Side-chain substitutions in a minibinder against an archaeal thioredoxin

The target was thioredoxin from Archaea: MNVVKIFVQDTCPNCPPSKELGKELAKKGLNVEVHNIRTPDGLAESLMHDILSTPSTVVFKNGVKVKSYLGITPKIDELLEALT

The starting binder was: NKIRKLRKRRLKRIKRIYKSLSKEFSEELPGKFEKLEKFLQKLINQLDTMSYDNFTDEEFRKYVDMAKGFASILRDNGVDFEISEEDLQ

Backbone model:
Amino acid sequence: MNVVKIFVQDTCPNCPPSKELGKELAKKGLNVEVHNIRTPDGLAESLMHDILSTPSTVVFKNGVKVKSYLGITPKIDELLEALT
Amino acid sequence: NKIRKLRKRRLKRIKRIYKSLSKEFSEELPGKFEKLEKFLQKLINQLDTMSYDNFTDEEFRKYVDMAKGFASILRDNGVDFEISEEDLQ
Repeated sequence: MNVVKIFVQDTCPNCPPSKELGKELAKKGLNVEVHNIRTPDGLAESLMHDILSTPSTVVFKNGVKVKSYLGITPKIDELLEALT
Repeated sequence: NKIRKLRKRRLKRIKRIYKSLSKEFSEELPGKFEKLEKFLQKLINQLDTMSYDNFTDEEFRKYVDMAKGFASILRDNGVDFEISEEDLQ
């Protein structure tokens, strides 16, 4: 199962593009999880994956982390390539 | 050598903040956020072994932002916790 995890927070001026990326990926039928690191569950999730900055995107393919984009919003084509 | 002194001071202060966070979670909210308490201990251990050469401004800001996350959770649960602006220099 492929999952794209996006980590954001409310005080993050660079996070809006990652929120939009998440919407675009969901429109394409991908499994997208958006985690707010200001919540207990979102913070725990980010720490489980060593995510210390927002925005960040982590791509999982069949339960295995295949790509991380730390502190930036990747281009959608770049991310889709990581899933192939 | 000024850079090394700055990083040493930042490591000392950020470790103190994380230890205080850990204390507040365990004493004021016992058992409520066990997973976060475990991550706090992991982060404290990482900071205890952090090389000054690796504790750049970028790394410092990451730990600061994360500490604010923990502090926000404490406040949302009725625990008053403040991080001084001087400690963030």

None of these binders was made or assayed, and all structures and outcomes are predictions.

The first variant carried the binder substitutions Phe39Arg and Ile73Phe, and the predicted verdict was a large loss. Phe39, in the binder's second helix, had rested on target Ala44, Leu47 and Met48, and Ile73, in its third helix, on target Thr39, Pro40 and Leu43. The variant could not be placed reliably, so its contacts were unknown, though a charge may have suited the nonpolar patch around Leu47 poorly.

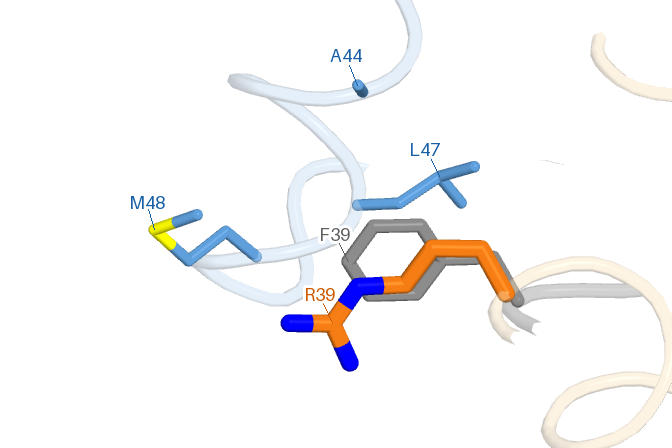
Phe39Arg, overlaid on the earlier pose, is shown with the old side chain gray, the new one orange, and target Ala44, Leu47 and Met48 blue. The close-ups each come from a single predicted structure, whose polar contacts are dashed; a bond that most other predictions lack is treated as absent in the text.

Phe33Trp, Phe39Ile and Gly69Val together were predicted to make a worse binder. In the parent sequence, the loop residue Phe33 lay on target Pro40, and Gly69, in the third helix, grazed target Arg38 and Leu43. No dependable arrangement emerged to show which substitution was responsible.

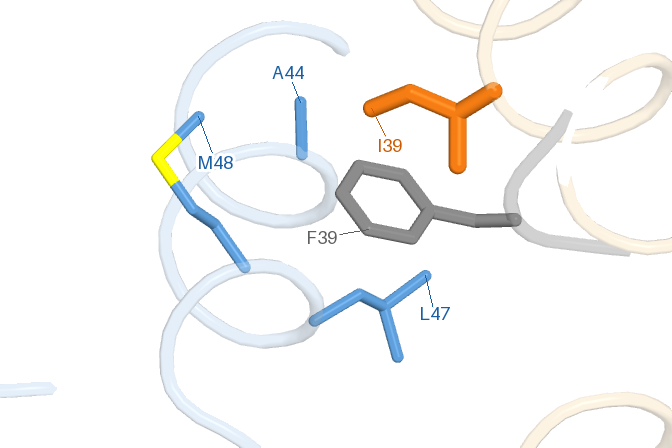
Phe39Ile is shown with target Ala44, Leu47 and Met48.

Asp65Val, Gly69Trp and Phe70Leu, all in the third helix, gave a computed improvement and were carried forward. Where glycine had offered no side chain, Trp69 spread across target Ile37, Leu43, Leu47 and Leu52. Val65 lost the aspartate's faint contact with target Arg38, and Leu70 kept target Leu43 but gave up Leu47.

The binder also shifted. Its Lys62 formed a salt bridge to target Asp50, Ser72 hydrogen-bonded to target Arg38, and Phe33 reached target Leu43, while Leu36 left target Pro40 and both Leu36 and Phe39 left target Ala44. Burying a broad indole ring among aliphatic side chains was a plausible source of the gain, although no variant isolated it.

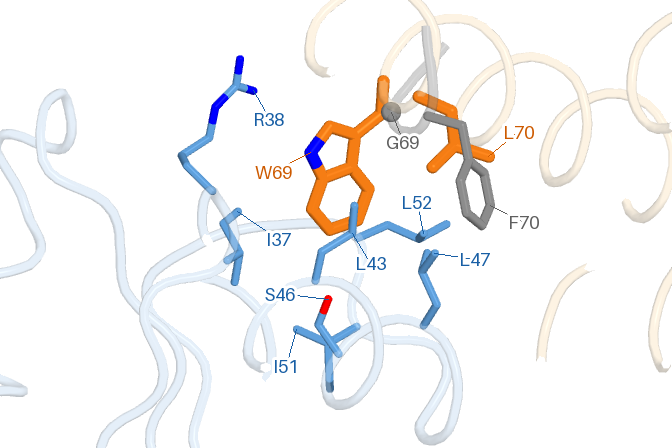
Gly69Trp and Phe70Leu are shown with target Ile37, Arg38, Leu43, Ser46, Leu47, Ile51 and Leu52, the old binder overlaid on the new pose.

With Lys62Arg and Ile73Phe, the binder was by the model's reckoning far stronger, and it became the parent sequence. Arg62, in the third helix, kept the bridge to target Asp50 and added packing on Leu52. Phe73 lay against target Pro40 and Leu43, whereas isoleucine had met Arg38 and Leu43. Nearby packing rearranged, with Leu36 regaining target Ala44, Val65 reaching target Leu52, Trp69 exchanging target Leu47 for Ile51, and Phe33 and Leu70 leaving target Leu43. Either larger side chain may have helped by covering more nonpolar surface.

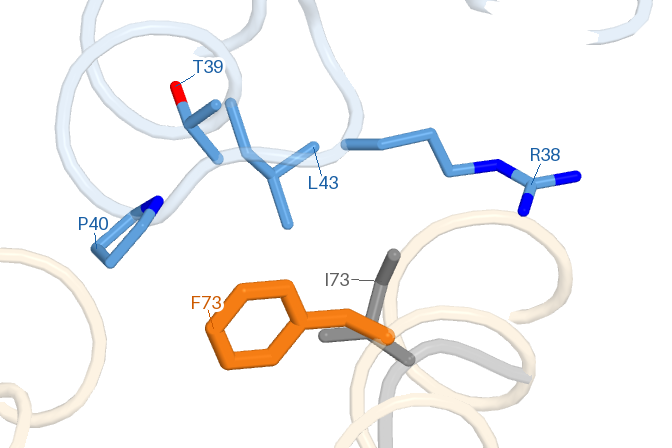
Ile73Phe is shown with target Arg38, Thr39, Pro40 and Leu43.

For Met66Ala with Leu70Phe, the computed verdict was a large loss. The binder's Met66 had spanned target Leu47 and Leu52, while alanine scarcely reached Leu52. Phe70 touched target Leu43 as well as the Leu47 on which leucine had settled. The added contact apparently could not compensate for the space left by methionine, though the ring itself may also have fitted poorly.

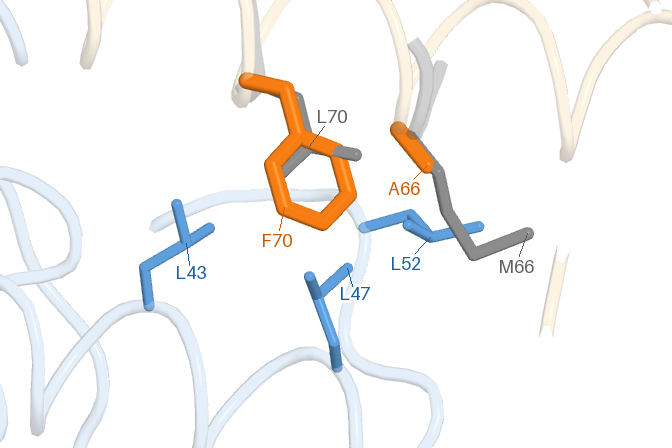
Leu70Phe and Met66Ala are shown with target Leu43, Leu47 and Leu52.

Phe39Glu with Val65Glu was predicted to be a far worse binder. Glu39 stayed on target Leu47 and Met48 and added Ala44, but Glu65 lost the valine's hold on target Leu52. Placing carboxylates beside nonpolar surface probably cost more than was recovered by a new salt bridge from binder Lys35 to target Glu45.

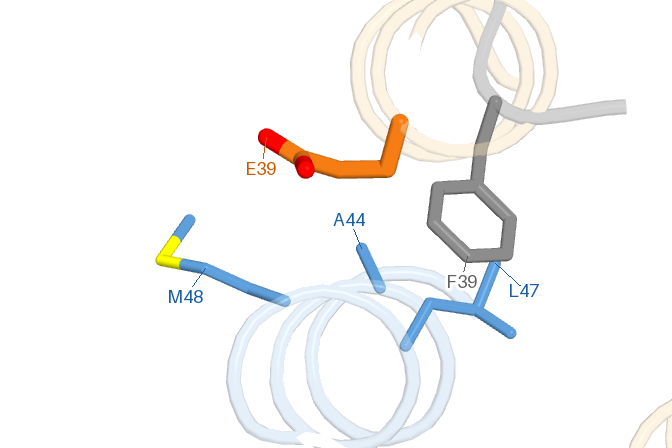
Phe39Glu is shown with target Ala44, Leu47 and Met48.

Pairing Phe39Glu with Phe73Ile brought a modelled regression from the parent sequence. Glu39 again lay on target Leu47 and Met48, while Ile73 kept target Leu43 but traded Pro40 for Arg38. Among other adjustments, Trp69 lost target Leu43. Both a partly buried charge and the removal of a ring from the proline could have contributed.

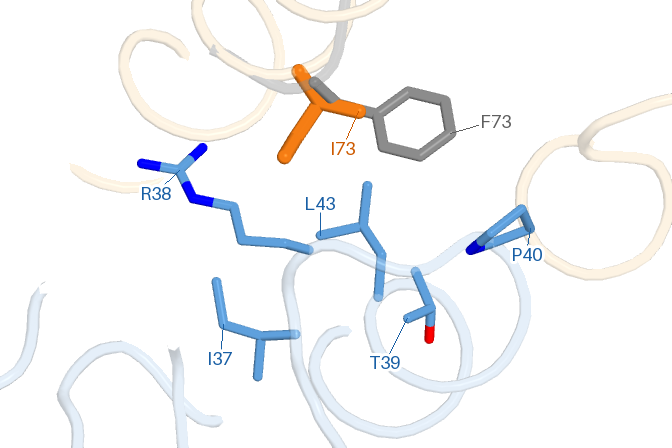
Phe73Ile is shown with target Ile37, Arg38, Thr39, Pro40 and Leu43.

The variant with Lys35Arg and Leu70Ala was, by the model's reckoning, far weaker than the parent sequence. Lys35, in the second helix, had leaned on target Ala44, and Leu70 on target Leu47. The new complex was too uncertain to interpret. Arginine preserved the charge, so lost bulk at position 70 was a reasonable but unproven suspect.

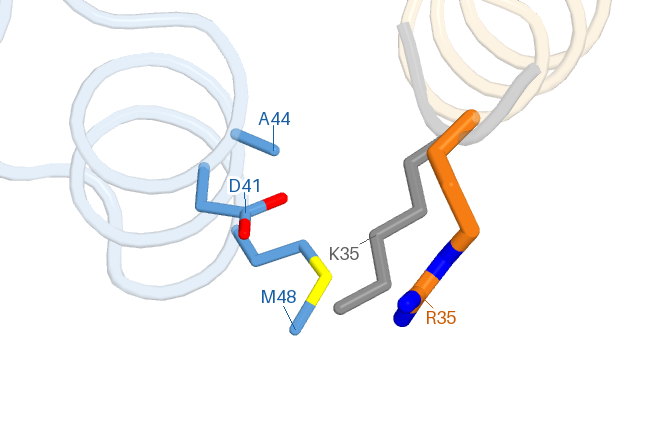
Lys35Arg, overlaid on the earlier pose, is shown with target Asp41, Ala44 and Met48.

Lys35Gly, Leu36Phe and Phe73Val together drew a predicted verdict of a large loss. The original residues had between them covered target Pro40, Leu43 and Ala44, and their replacements could not be located with confidence. Glycine tends to destabilize helices and valine has less reach than phenylalanine, but the cause remained unresolved.

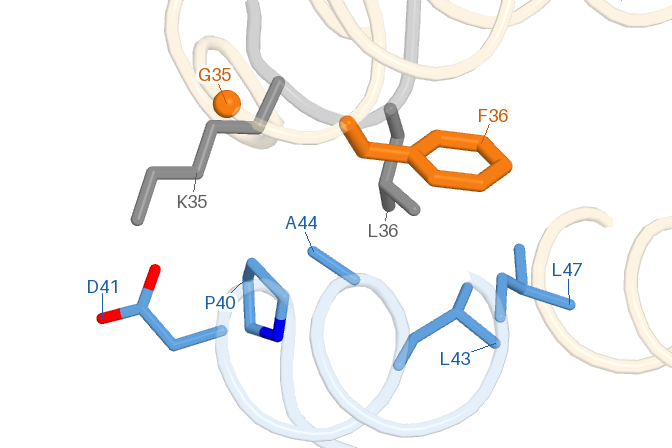
Leu36Phe and Lys35Gly are shown with target Pro40, Asp41, Leu43, Ala44 and Leu47.

Phe39Trp with Phe73Thr came out as a far worse binder in the prediction. Trp39 retained the contacts with target Leu47 and Met48, whereas Thr73 kept target Leu43 and lost Pro40. This suggested that a small polar residue was a poor replacement for the ring at 73, without excluding a penalty from the bulkier tryptophan.

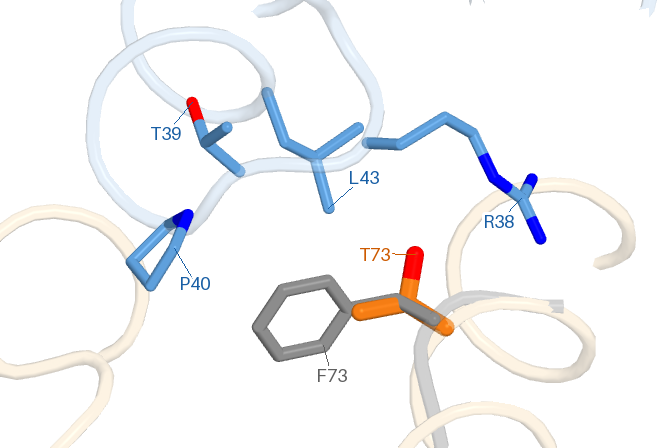
Phe73Thr is shown with target Arg38, Thr39, Pro40 and Leu43.

Phe39Arg alone was a computed regression from the parent sequence. Arginine lay against target Leu47 and Met48 just as phenylalanine had, so the contacts themselves did not explain the result. A flexible, charged chain presumably complemented these hydrophobic residues less well than a phenyl ring.

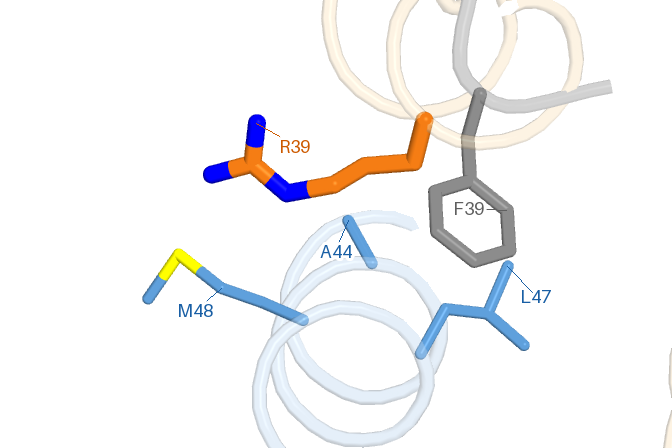
Phe39Arg is shown with target Ala44, Leu47 and Met48.

Combining Phe39Leu and Leu70His gave what the model reckoned a weaker binder. Leu39 kept target Met48 but moved from Leu47 to Ala44, and His70 only brushed target Leu43 and Leu47. Both positions thus loosened their hold on Leu47, which may have accounted for the decline.

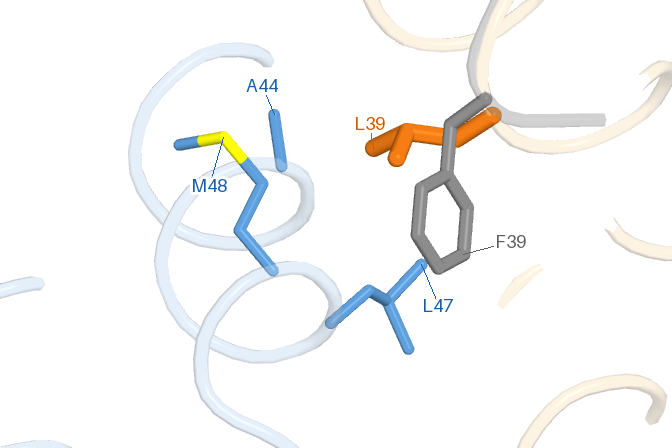
Phe39Leu is shown with target Ala44, Leu47 and Met48.

For Phe39Lys alone, the predicted verdict was a large loss. Lysine still reached target Leu47 and Met48, but binder Leu70 lost its contact with Leu47. As with arginine, touching the same residues seemed insufficient when the side chain brought a charge to a nonpolar surface.

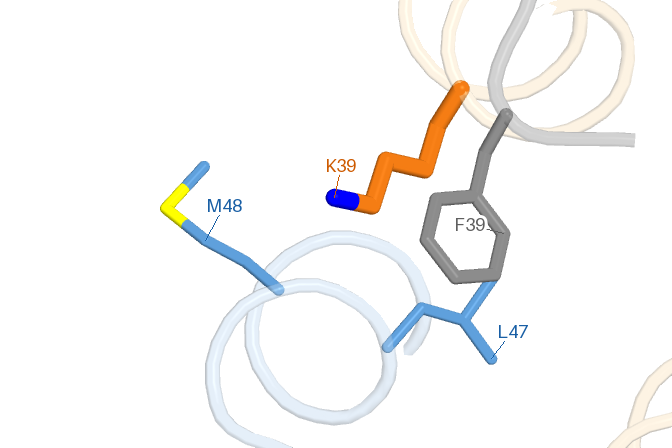
Phe39Lys is shown with target Leu47 and Met48.

Ser72Glu, in the third helix, was predicted to make a better binder and joined the parent sequence. By this stage the serine made only glancing contact with target Arg38, whereas glutamate packed against it and formed a salt bridge. The gain belonged to this single substitution, most likely because it supplied both the reach and the opposite charge to engage the arginine.

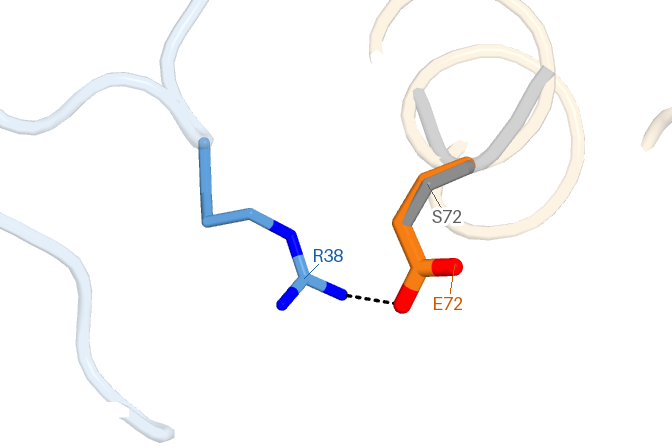
Ser72Glu is shown with target Arg38.

Phe33Met, Lys35Arg and Leu36Met produced a large modelled regression from the new parent sequence. Met33 kept target Pro40, Arg35 kept target Ala44 and bridged to Glu45, and Met36 added target Leu47 to Leu43 and Ala44. With every old partner retained and new ones gained, the contacts offered no explanation.

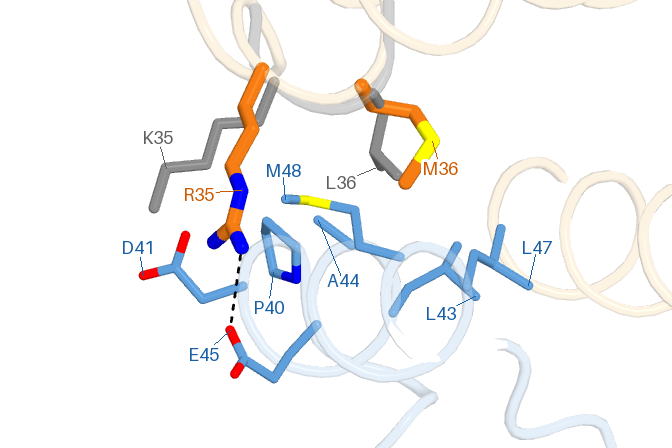
Leu36Met and Lys35Arg are shown with target Pro40, Asp41, Leu43, Ala44, Glu45, Leu47 and Met48.

By the model's reckoning, the variant with Phe39Arg and Met66Gly was far weaker. Arg39 stayed on target Leu47 and Met48 and hydrogen-bonded to the Leu47 backbone, but Gly66 lost target Leu47 and only skimmed Leu52. Removing the methionine probably compounded the cost of arginine, through lost packing or a less stable helix.

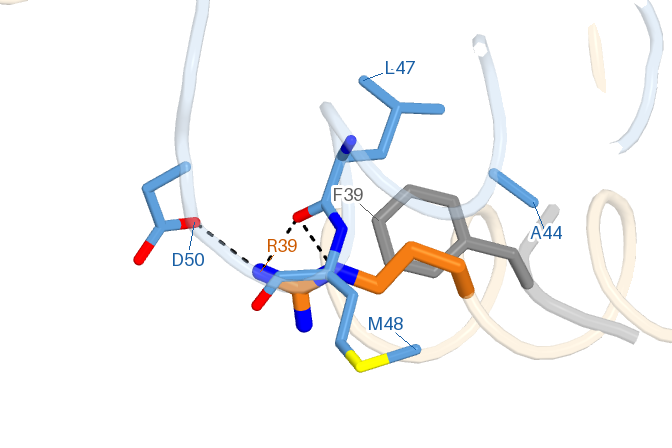
Phe39Arg is shown with target Ala44, Leu47, Met48 and Asp50.

For Ser26Glu, Phe39Arg and Ile44Val, the computed verdict was a large loss. Arg39 again lay on target Leu47 and Met48 with the same backbone hydrogen bond. Binder positions 26 and 44, in the first and second helices, had no lasting contact with the target before or after, so any effect of theirs was presumably indirect.

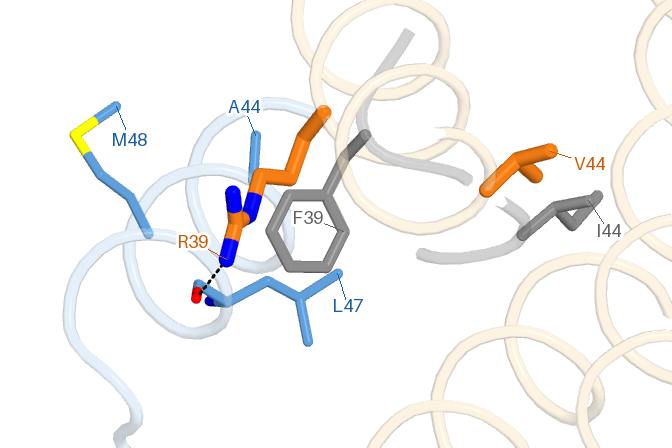
Phe39Arg and Ile44Val are shown with target Ala44, Leu47 and Met48.

The best design overall carried Lys62Arg, Asp65Val, Gly69Trp, Phe70Leu, Ser72Glu and Ile73Phe. It was predicted to be far better than the starting binder, with a confidently modelled interface, and its sequence was: NKIRKLRKRRLKRIKRIYKSLSKEFSEELPGKFEKLEKFLQKLINQLDTMSYDNFTDEEFRRYVVMAKWLAEFLRDNGVDFEISEEDLQ

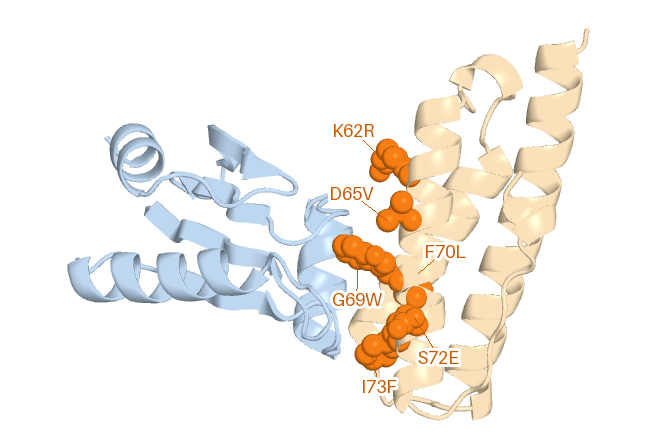
The whole final complex is shown with the target pale blue, the binder pale orange, and side chains that differ from the start as orange spheres.

The predictions favored a binder that covered the hydrophobic face of the target helix bearing Pro40, Leu43, Ala44, Leu47 and Met48, together with the flanking loops. On the binder's third helix, this meant a broad Trp69 against target Ile37, Leu43, Ile51, Leu52 and Ser53, an aromatic Phe73 on Pro40 and Leu43, and nonpolar Val65, Met66 and Leu70 over the Leu47 and Leu52 patch. The second helix and nearby loop supplied Phe39 for target Leu47 and Met48, Leu36 and Lys35 around target Ala44, and Phe33 for target Pro40. Charges were favored opposite complementary loop residues, with binder Arg62 facing target Asp50, and binder Glu72 and Asp76 facing target Arg38.

The predictions disfavored replacing Phe39, since every variant that did so lost ground, including those with arginine or lysine alone. They also argued against shrinking Met66 or Phe73, making Leu70 small or polar, and reworking positions 33, 35 and 36, although that evidence came only from combined substitutions. Added salt bridges to target Glu45 and hydrogen bonds to the target backbone rescued no variant, so the favored course was to keep the hydrophobic cover intact and pair charges at its edge.